The target is a SipL SPOCS domain-containing protein from a viral metagenome.

Target sequence: MNKTRKDKKDDLPVIYEPYMKSVLTTKVLLSITEVGKNIKQNLEKVIVSKTEDRCIVEGYIKPESVNILTYSAGKVHNGHIEFHITYECMVCHPVDGMLIECYCKTITKAGIHAEVVDKNKNIPIIVFIARDHHINNHMFDKVVDNSKLVVRVIGVRFELYDPNICVIGTLKNIVL

Starting nanobody, numbered sequentially like the target: EVQLVESGGGLVQAGGSLRLSCVASGIKLSKFALAWYRQPPGNERDWVATIIYGFTYYADSVKGRFTVSRDNAKNTLYLQMNSLEPEDTATYYCWDDFYLIWGQGTLVTVSS

Co-folded model of the target and the binder:
């Protein structure tokens, strides 16, 4: 049973939604002076400071999305108290082959620099579209500042605590 | 005061090597795109190399000979230039794409 190019309509690309809800765990150490009636707030503050608006191993964490679900009883650990935390948050982690929407910010001789912008104006992903990958591509030459683009991910790079995920992509469409 | 300052230029024989530095003051170098450009005598400023989060891109004329890198702890962008040719003679500029600023340039002269 062969797929034809008419079946391409049934295979319409899923436009990337930047975030998935995730449940994650971590350890948090508090000093004895931080253990008290505001313990949940102090734990949440530590998690937010390490995660929101930056990259962790799982990906970029949307600002204002961290919510503690549970936390353990404290364990004494060298003058501090150790807690095991389960929390939820919104995670952005693009993968190779994914289609994403982004906006052209700058066009240089090296290529196109673009940004993925979420509904809250955060920028989880910066995108680079190399001119070297688009030789004799007339669509590439039509891109202007603020063009809305559909890009296929061909490389993903980020490090712990980076402010954004960096994507290398190939241009698939310019959206009106 | 925000500024970029290039250094490491000079006179070198063909086949030789130089390492250029670009140190930022008043800001941290962005994780956004950083680039090297060069302006040969009597010519327009040409793109040389770009670095974004460890991805590197090079003009065809320098591929395999030049390496762009950065050291975030030293707030410095580097250009390692090997196998230099007389055609590489130019004033070299660094560029920070976030602040849209140029350095003042450093002259590289390659003699035959």
């Amino acid at each position: 049973m062969n797929k034809t190019r008419k079946d391409k309509k049934d295979d319409l690309p899923v436009i990337y939604e930047p975030y998935m809800k995730s449940v994650l765990t971590t350890k948090v150490l508090l000093s004895i002076t931080e253990v008290g009636k505001n313990i949940k707030q102090n734990l949440e503050k530590v998690i937010v400071s390490k995660t929101e608006d930056r990259c962790i191993v799982e990906g970029y964490i949307k600002p204002e999305s961290v919510n503690i679900l549970t936390y353990s009883a404290g364990k004494v650990h060298n003058g501090h108290i150790e807690f095991h935390i389960t929390y939820e948050c919104m995670v952005c982690h693009p993968v190779d082959g994914m289609l994403i929407e982004c906006y052209c910010k700058t066009i240089t001789k090296a290529g196109i620099h673009a940004e993925v912008v979420d509904k809250n104006k955060n920028i989880p992903i910066i995108v680079f579209i190399a001119r070297d990958h688009h030789i004799n591509n007339h669509m590439f030459d039509k891109v202007v500042d603020n063009s809305k683009l559909v890009v296929r991910v061909i490389g993903v790079r980020f490090e712990l605590y980076d402010p954004n995920i960096c994507v290398i992509g190939t241009l698939k469409n310019i959206v009106l | 005061e925000v500024q970029l300052v290039e250094s490491g230029g000079g006179l070198v024989q063909a086949g030789g090597s130089l390492r250029l530095s670009c140190v930022a003051s008043g800001i941290k170098l962005s994780k956004f795109a950083l680039a090297w450009y060069r302006q040969p005598p009597g010519n327009e400023r040409d793109w040389v190399a770009t670095i974004i989060y460890g991805f590197t891109y090079y003009a065809d004329s320098v591929k395999g000979r030049f390496t762009v890198s950065r050291d975030n702890a030293k707030n410095t962008l580097y250009l390692q230039m090997n196998s230099l040719e007389p055609e590489d003679t130019a004033t070299y500029y660094c560029w920070d794409d976030f602040y849209l600023i140029w350095g003042q340039g450093t002259l590289v002269t390659v003699s035959s």

Every structure and change in binding described here comes from computation, not experiment.

## Mutant 1: positions 50, 53 and 97

Q: In the binder's CDR2, Thr50 grazes target Ala110 and Tyr53 packs on target Asp162 and Cys166; Asp97 in CDR3 has no steady partner. What do Thr50 to Val, Tyr53 to Ile and Asp97 to Gln together do to predicted affinity?

A: They lower it, and the binder can no longer be placed reliably. Losing the ring at 53 may matter, but the three substitutions cannot be separated.

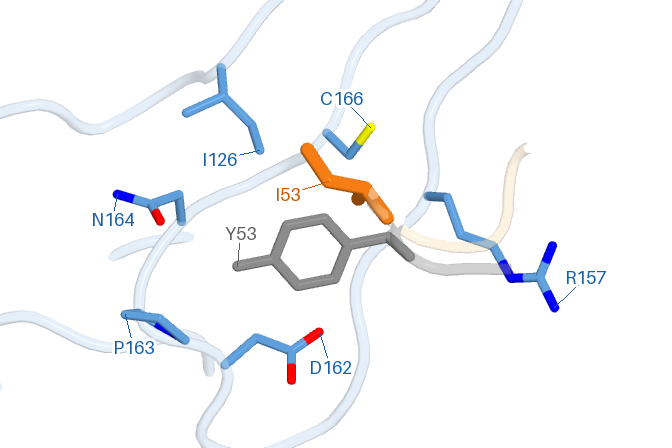
Tyr53 to Ile, overlaid on the earlier pose near target Asp162 and Cys166, with the old side chain gray, the new one orange and target residues blue. In every panel, a dashed line is a polar contact in that particular model; the description keeps to bonds found in a majority of the models.

## Mutant 2: positions 32, 33 and 54

Q: In the binder's CDR1, Phe32 rests on target His113 and Ile126, and Ala33 brushes His113; Gly54 in CDR2 makes no lasting contact. Are Phe32 to Ile, Ala33 to Gly and Gly54 to Arg expected to increase affinity?

A: No; a decrease is expected, with no dependable pose. Smaller CDR1 side chains might fit less snugly, though the arginine could equally be responsible.

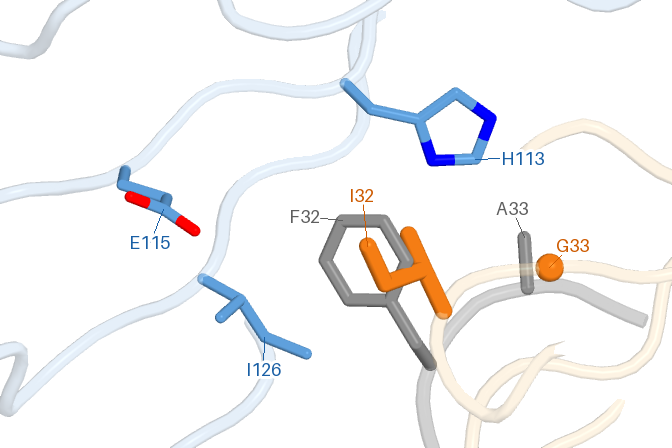
Phe32 to Ile and Ala33 to Gly beside target His113, Glu115 and Ile126.

## Mutant 3: positions 32 and 55

Q: Binder Phe32 lies against target His113 and Ile126, and Phe55 in CDR2 against target Arg157 and Ile168. What consequence do Phe32 to Tyr and Phe55 to Leu have for modelled binding?

A: It becomes weaker, and the arrangement of the complex is uncertain. Either the added hydroxyl or the lost ring could be the cause.

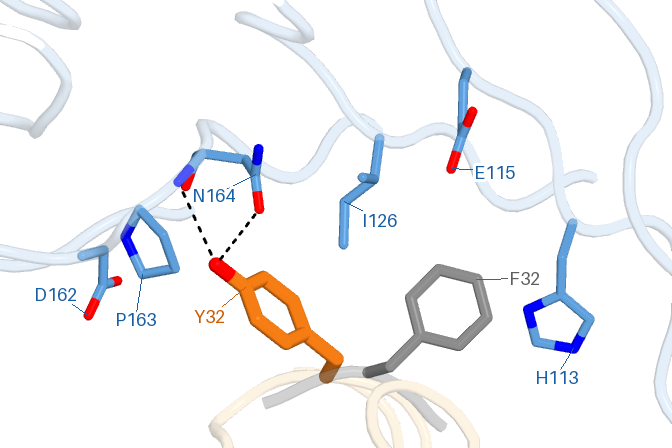
Phe32 to Tyr near target His113, Ile126 and Asp162.

## Mutant 4: position 53

Q: Binder Tyr53 packs on target Asp162 and Cys166. Relative to the current lead, still the starting design, would Tyr53 to His be expected to raise or lower binding?

A: Lower it, most likely. No convincing pose emerges, which suggests that a smaller, more polar ring cannot stand in for tyrosine.

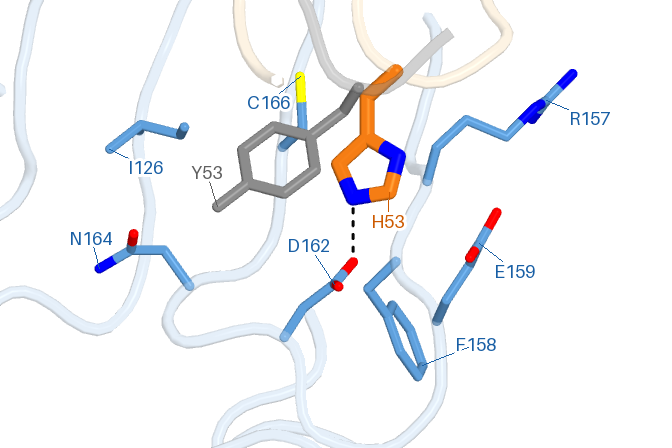
Tyr53 to His near target Arg157, Asp162 and Cys166.

## Mutant 5: positions 53 and 55

Q: Binder Tyr53 touches target Asp162 and Cys166, while Phe55 touches target Arg157 and Ile168. What do Tyr53 to Thr and Phe55 to Trp do to predicted affinity?

A: They leave it about unchanged, so the current lead stays. Thr53 meets target Arg157 and Cys166, and Trp55 adds target Gly155 to the old partners. Binder Phe32 and Ile52 also reach target Val127 and Ile168, respectively. Both substitutions may be neutral, or they may cancel.

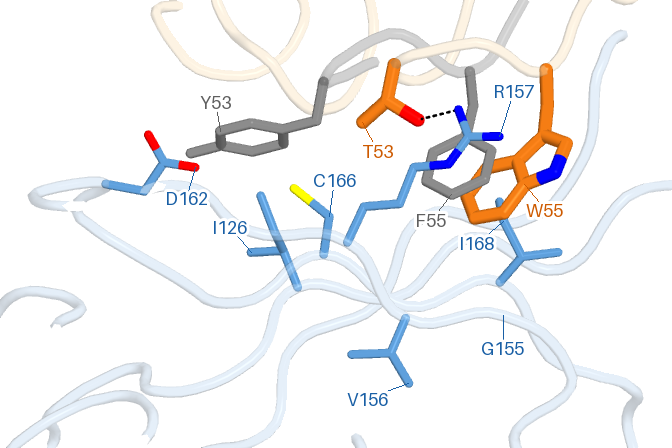
Tyr53 to Thr and Phe55 to Trp around target Gly155, Arg157, Cys166 and Ile168.

## Mutant 6: position 55

Q: Binder Phe55 sits on target Arg157 and Ile168. Is Phe55 to Trp alone expected to increase affinity?

A: Yes, a large increase is expected, and this becomes the current lead. Trp55 keeps both partners and adds target Gly155 and Val156. Its broad indole probably covers the flat patch that glycine leaves on this strand. By inference, Thr53 offset this gain in mutant 5.

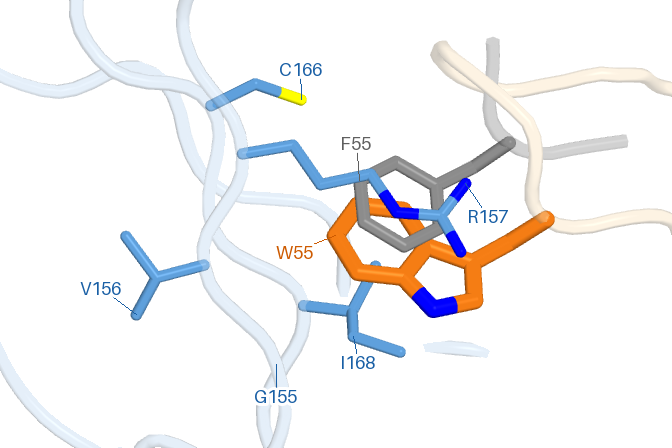
Phe55 to Trp against target Gly155, Val156, Arg157 and Ile168.

## Mutant 7: position 55

Q: Binder Trp55 spans target Gly155, Val156, Arg157 and Ile168. What consequence does Trp55 to Lys have for modelled binding?

A: It becomes much weaker, with no trustworthy pose. Lysine lacks a flat face and would probably bring positive charge close to target Arg157.

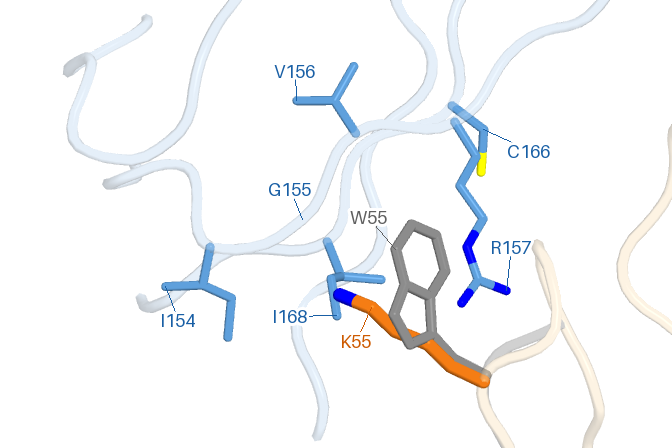
Trp55 to Lys, overlaid on the earlier pose by target Gly155, Arg157 and Ile168.

## Mutant 8: position 57

Q: Tyr57 in the binder's CDR2 packs on target Phe128 and Ala130. Would Tyr57 to Asn be expected to raise or lower binding relative to the current lead?

A: Lower it, most likely. The binder shifts, and Asn57 hydrogen-bonds to target Asp132. Binder Lys28 and Phe32 find new partners, but framework residues Asp46 and Trp47 lose their hold on the target's Lys109–Ala110 loop. A small amide seems a poor replacement for a ring on this nonpolar patch.

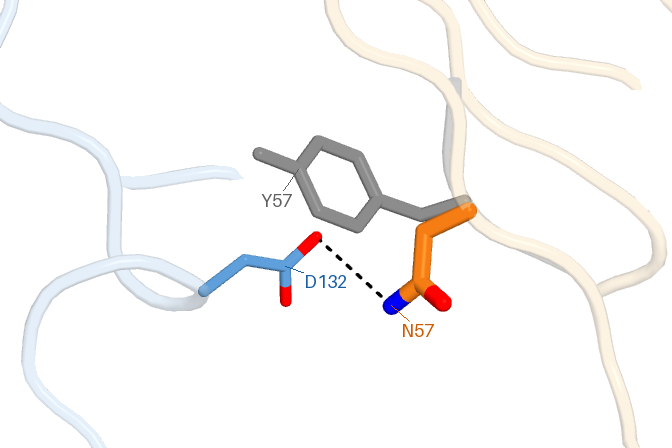
Tyr57 to Asn near target Asp132, with the old binder overlaid on the new pose.

## Mutant 9: positions 52 and 54

Q: In the binder's CDR2, Ile52 packs on target Phe128 and Gly54 now skims target Arg157. What do Ile52 to Val and Gly54 to Asp do to predicted affinity?

A: They raise it, and both join Trp55 in the current lead. Val52 keeps its partner, while Asp54 packs on target Arg157 and forms a salt bridge with it. Binder Phe32 gains contact with target His113, Val127 and Phe128, though binder Asp46 loses its bridge to target Lys109. The new charge pair is a plausible cause, but neither substitution is tested alone.

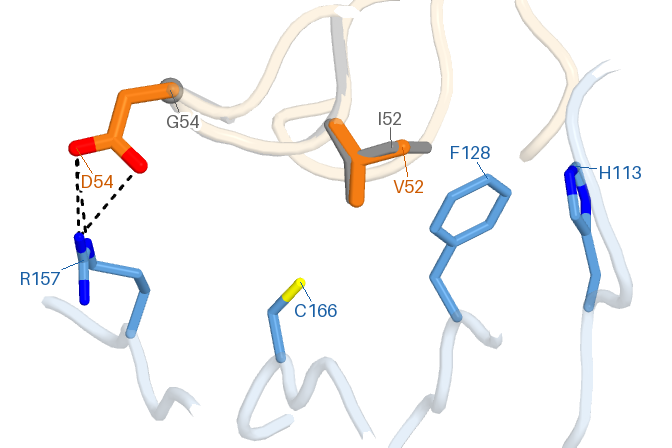
Ile52 to Val and Gly54 to Asp beside target Phe128 and Arg157.

## Mutant 10: position 53

Q: Binder Tyr53 now lies against target Arg157, Phe158, Glu159 and Cys166. Is Tyr53 to Thr expected to increase the current lead's affinity?

A: No; a decrease is expected. Thr53 keeps only Arg157 and Cys166, apparently too short to reach the target's loop. This agrees with the cost inferred for mutant 5.

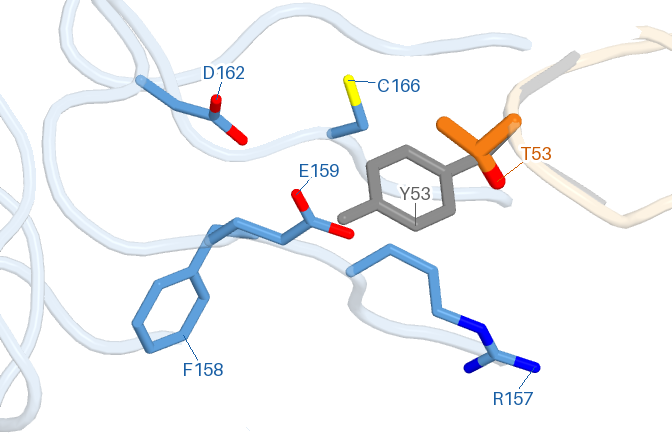
Tyr53 to Thr near target Arg157, Phe158, Glu159 and Cys166.

## Mutant 11: positions 54 and 57

Q: Binder Asp54 pairs with target Arg157, and Tyr57 covers target Phe128 and Ala130. What consequence do Asp54 to Asn and Tyr57 to Gln have for modelled binding?

A: It becomes much weaker. Asn54 offers Arg157 a hydrogen bond in place of the salt bridge, and Gln57 packs on and hydrogen-bonds to target His133. The binder moves, trading contacts that include Trp47 on target Lys109 and Thr50 on target Ala110 for others. Losing the charge and losing the ring may both contribute.

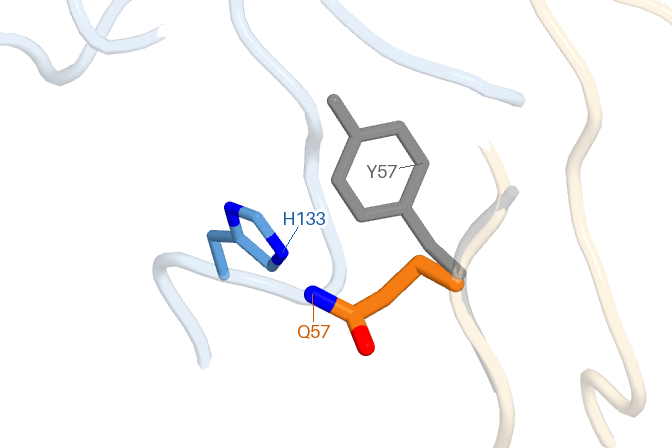
Tyr57 to Gln near target His133, with the old binder overlaid on the new pose.

## Mutant 12: positions 57, 97 and 100

Q: Binder Tyr57 rests on target Phe128 and Ala130. In CDR3, Asp97 now packs on and hydrogen-bonds to target His113, while Leu100 has no steady partner. Would Tyr57 to Phe, Asp97 to Glu and Leu100 to Lys be expected to raise or lower binding?

A: Raise it, most likely, and all three enter the current lead. Phe57 adds target Ile168 to its partners. Glu97 packs on target Thr106 and His113, and both Glu97 and Lys100 hydrogen-bond to Thr106. Binder Asp46 regains its bridge to target Lys109. A less polar ring and longer polar side chains could each help, so the credit stays with the group.

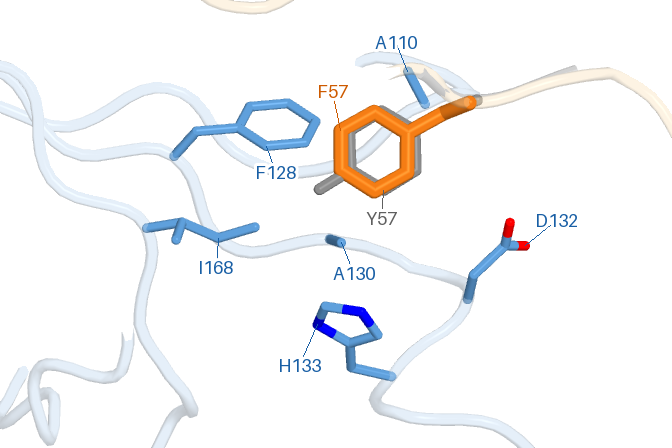
Tyr57 to Phe among target Phe128, Ala130 and Ile168.

## Mutant 13: position 53

Q: Binder Tyr53 packs on target Arg157, Phe158, Glu159 and Cys166, and now hydrogen-bonds to Asp162 and the Glu159 backbone. What does Tyr53 to Met do to predicted affinity?

A: It lowers it. Met53 lies along target Gly155 to Arg157 and Cys166 to Ile168, without either hydrogen bond. Binder Trp55 leaves Gly155 and Arg157 for target His133 and Ile154, and Asp54 stops packing on Arg157. Methionine appears to intrude on the tryptophan's site.

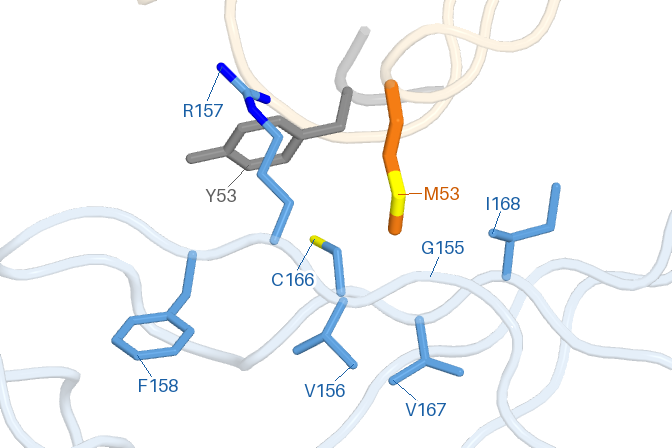
Tyr53 to Met along target Gly155, Arg157, Cys166 and Ile168.

## Mutant 14: positions 50 and 55

Q: Binder Thr50 packs on target Ala110, and Trp55 on target Gly155, Val156, Arg157 and Ile168. Are Thr50 to Ser and Trp55 to Phe expected to increase affinity?

A: No; a decrease is expected. Ser50 only grazes Ala110, and Phe55 gives up Gly155 and Val156. Mutant 6 suggests that the smaller ring is costly, though serine may contribute too.

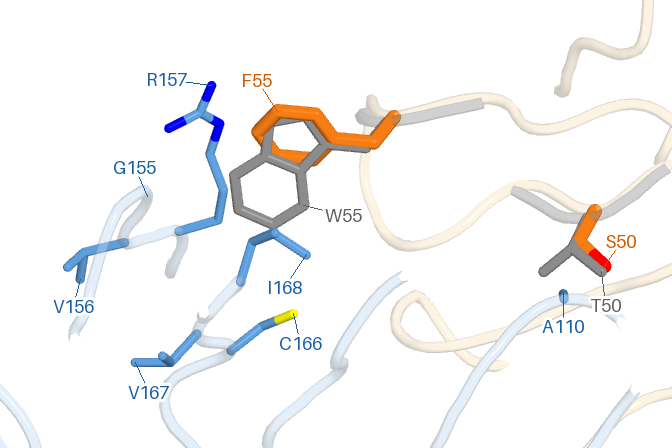
Trp55 to Phe and Thr50 to Ser near target Ala110, Gly155, Val156 and Arg157.

## Mutant 15: position 52

Q: Binder Val52 sits against target Phe128. What consequence does Val52 to Lys have for modelled binding?

A: It becomes much weaker. Lys52 still touches Phe128 and binder Lys31 gains packing on target Glu159, while binder Thr50 and Tyr53 lose target Ala110 and Phe158, respectively. These modest changes hardly explain the drop; burying a charge in nonpolar surroundings might.

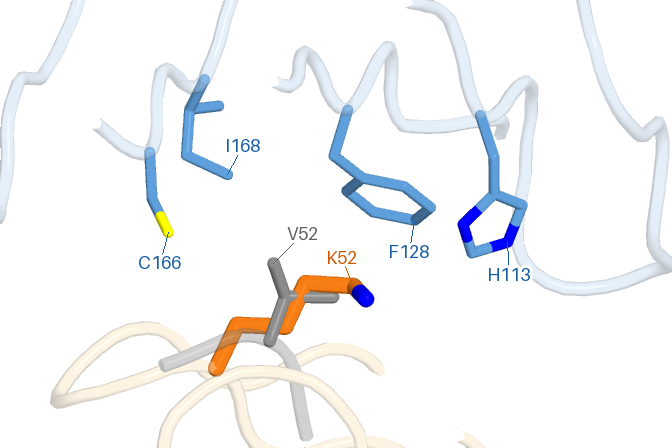
Val52 to Lys near target His113, Phe128, Cys166 and Ile168.

## Mutant 16: positions 32 and 53

Q: Binder Phe32 contacts target His113, Ile126, Phe128 and Cys166. Binder Tyr53 packs on target Arg157 to Glu159 and Cys166, with hydrogen bonds to Glu159 and Asp162. Would Phe32 to Leu and Tyr53 to Glu be expected to raise or lower binding?

A: Lower it sharply, most likely. Leu32 holds no steady contact, Glu53 keeps only Arg157, and binder Asp54 no longer packs on that arginine. Two rings are gone, and the target's acidic loop may also repel the glutamate.

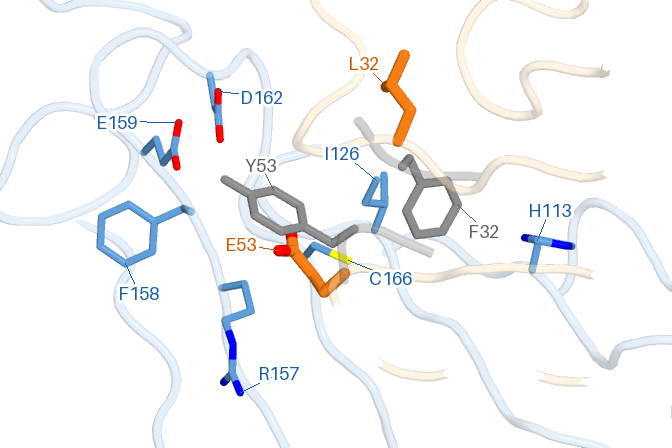
Tyr53 to Glu and Phe32 to Leu near target His113, Ile126, Arg157, Glu159 and Asp162.

## Mutant 17: position 99

Q: Tyr99 in the binder's CDR3 has no lasting contact with the target. What does Tyr99 to Arg do to predicted affinity?

A: It leaves it essentially unchanged and is not carried forward. Arg99 finds no partner either, so this position probably lies outside the interface.

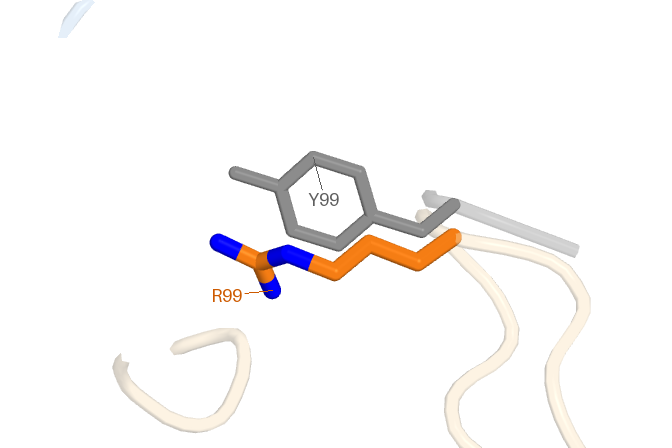
Tyr99 to Arg, with no target residue close enough to draw.

## Mutant 18: position 98

Q: Phe98 in the binder's CDR3 just brushes target Asn164. Is Phe98 to Leu expected to increase affinity?

A: No; little change is expected, and the current lead stays. Leu98 makes no steady contact, suggesting that the ring's glancing touch is worth little.

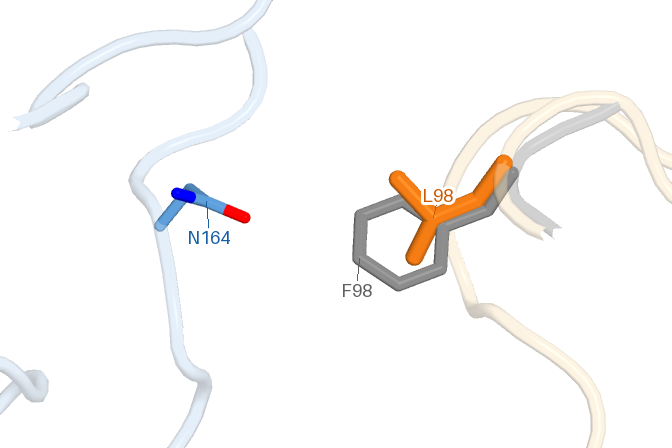
Phe98 to Leu near target Asn164.

## What this target wants

Mutant 12 is the best design overall, with a confidently modelled interface and far stronger predicted binding than the start. It carries Ile52 to Val, Gly54 to Asp, Phe55 to Trp, Tyr57 to Phe, Asp97 to Glu and Leu100 to Lys.

Final sequence: EVQLVESGGGLVQAGGSLRLSCVASGIKLSKFALAWYRQPPGNERDWVATIVYDWTFYADSVKGRFTVSRDNAKNTLYLQMNSLEPEDTATYYCWDEFYKIWGQGTLVTVSS

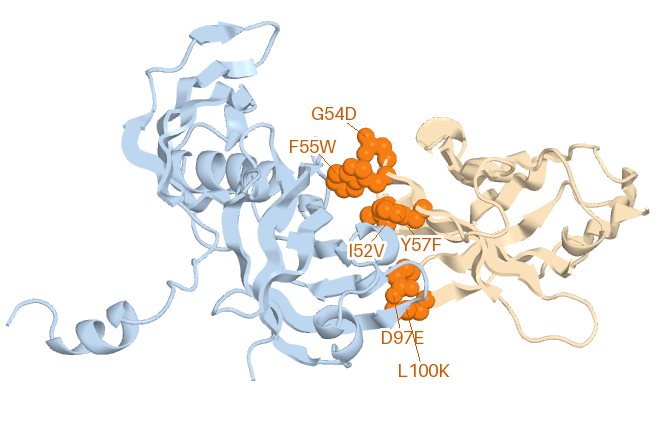
The final complex, with the target pale blue, the binder pale orange and side chains that differ from the start as orange spheres.

The predictions favor a binder whose CDR2 lays aromatic rings across the target's strands. The clearest preferences are tryptophan at binder position 55, covering target Gly155 to Arg157 and Ile168, and tyrosine at 53, which combines packing with hydrogen bonds to target Glu159 and Asp162. Around target Phe128, they favor a compact nonpolar residue at 52 and a ring at 57. Phenylalanine at 32 and aspartate at 54, paired with target Arg157, also look useful, although neither is tested in isolation.

At the edges, the favored design has binder Glu97 and Lys100 reaching target Thr106, and Trp47 and Thr50 resting on the target's Lys109–Ala110 loop. Salt bridges join binder Lys31 to target Glu159 and Asp162, binder Asp46 to target Lys109, and binder Lys63 to target Asp132. Binder positions 98 and 99 appear tolerant.

The predictions argue against lysine at 52 or 55, amides at 57, and the smaller or more flexible replacements tried for Tyr53. They give little reward for a new hydrogen bond that comes at the expense of a well-seated ring.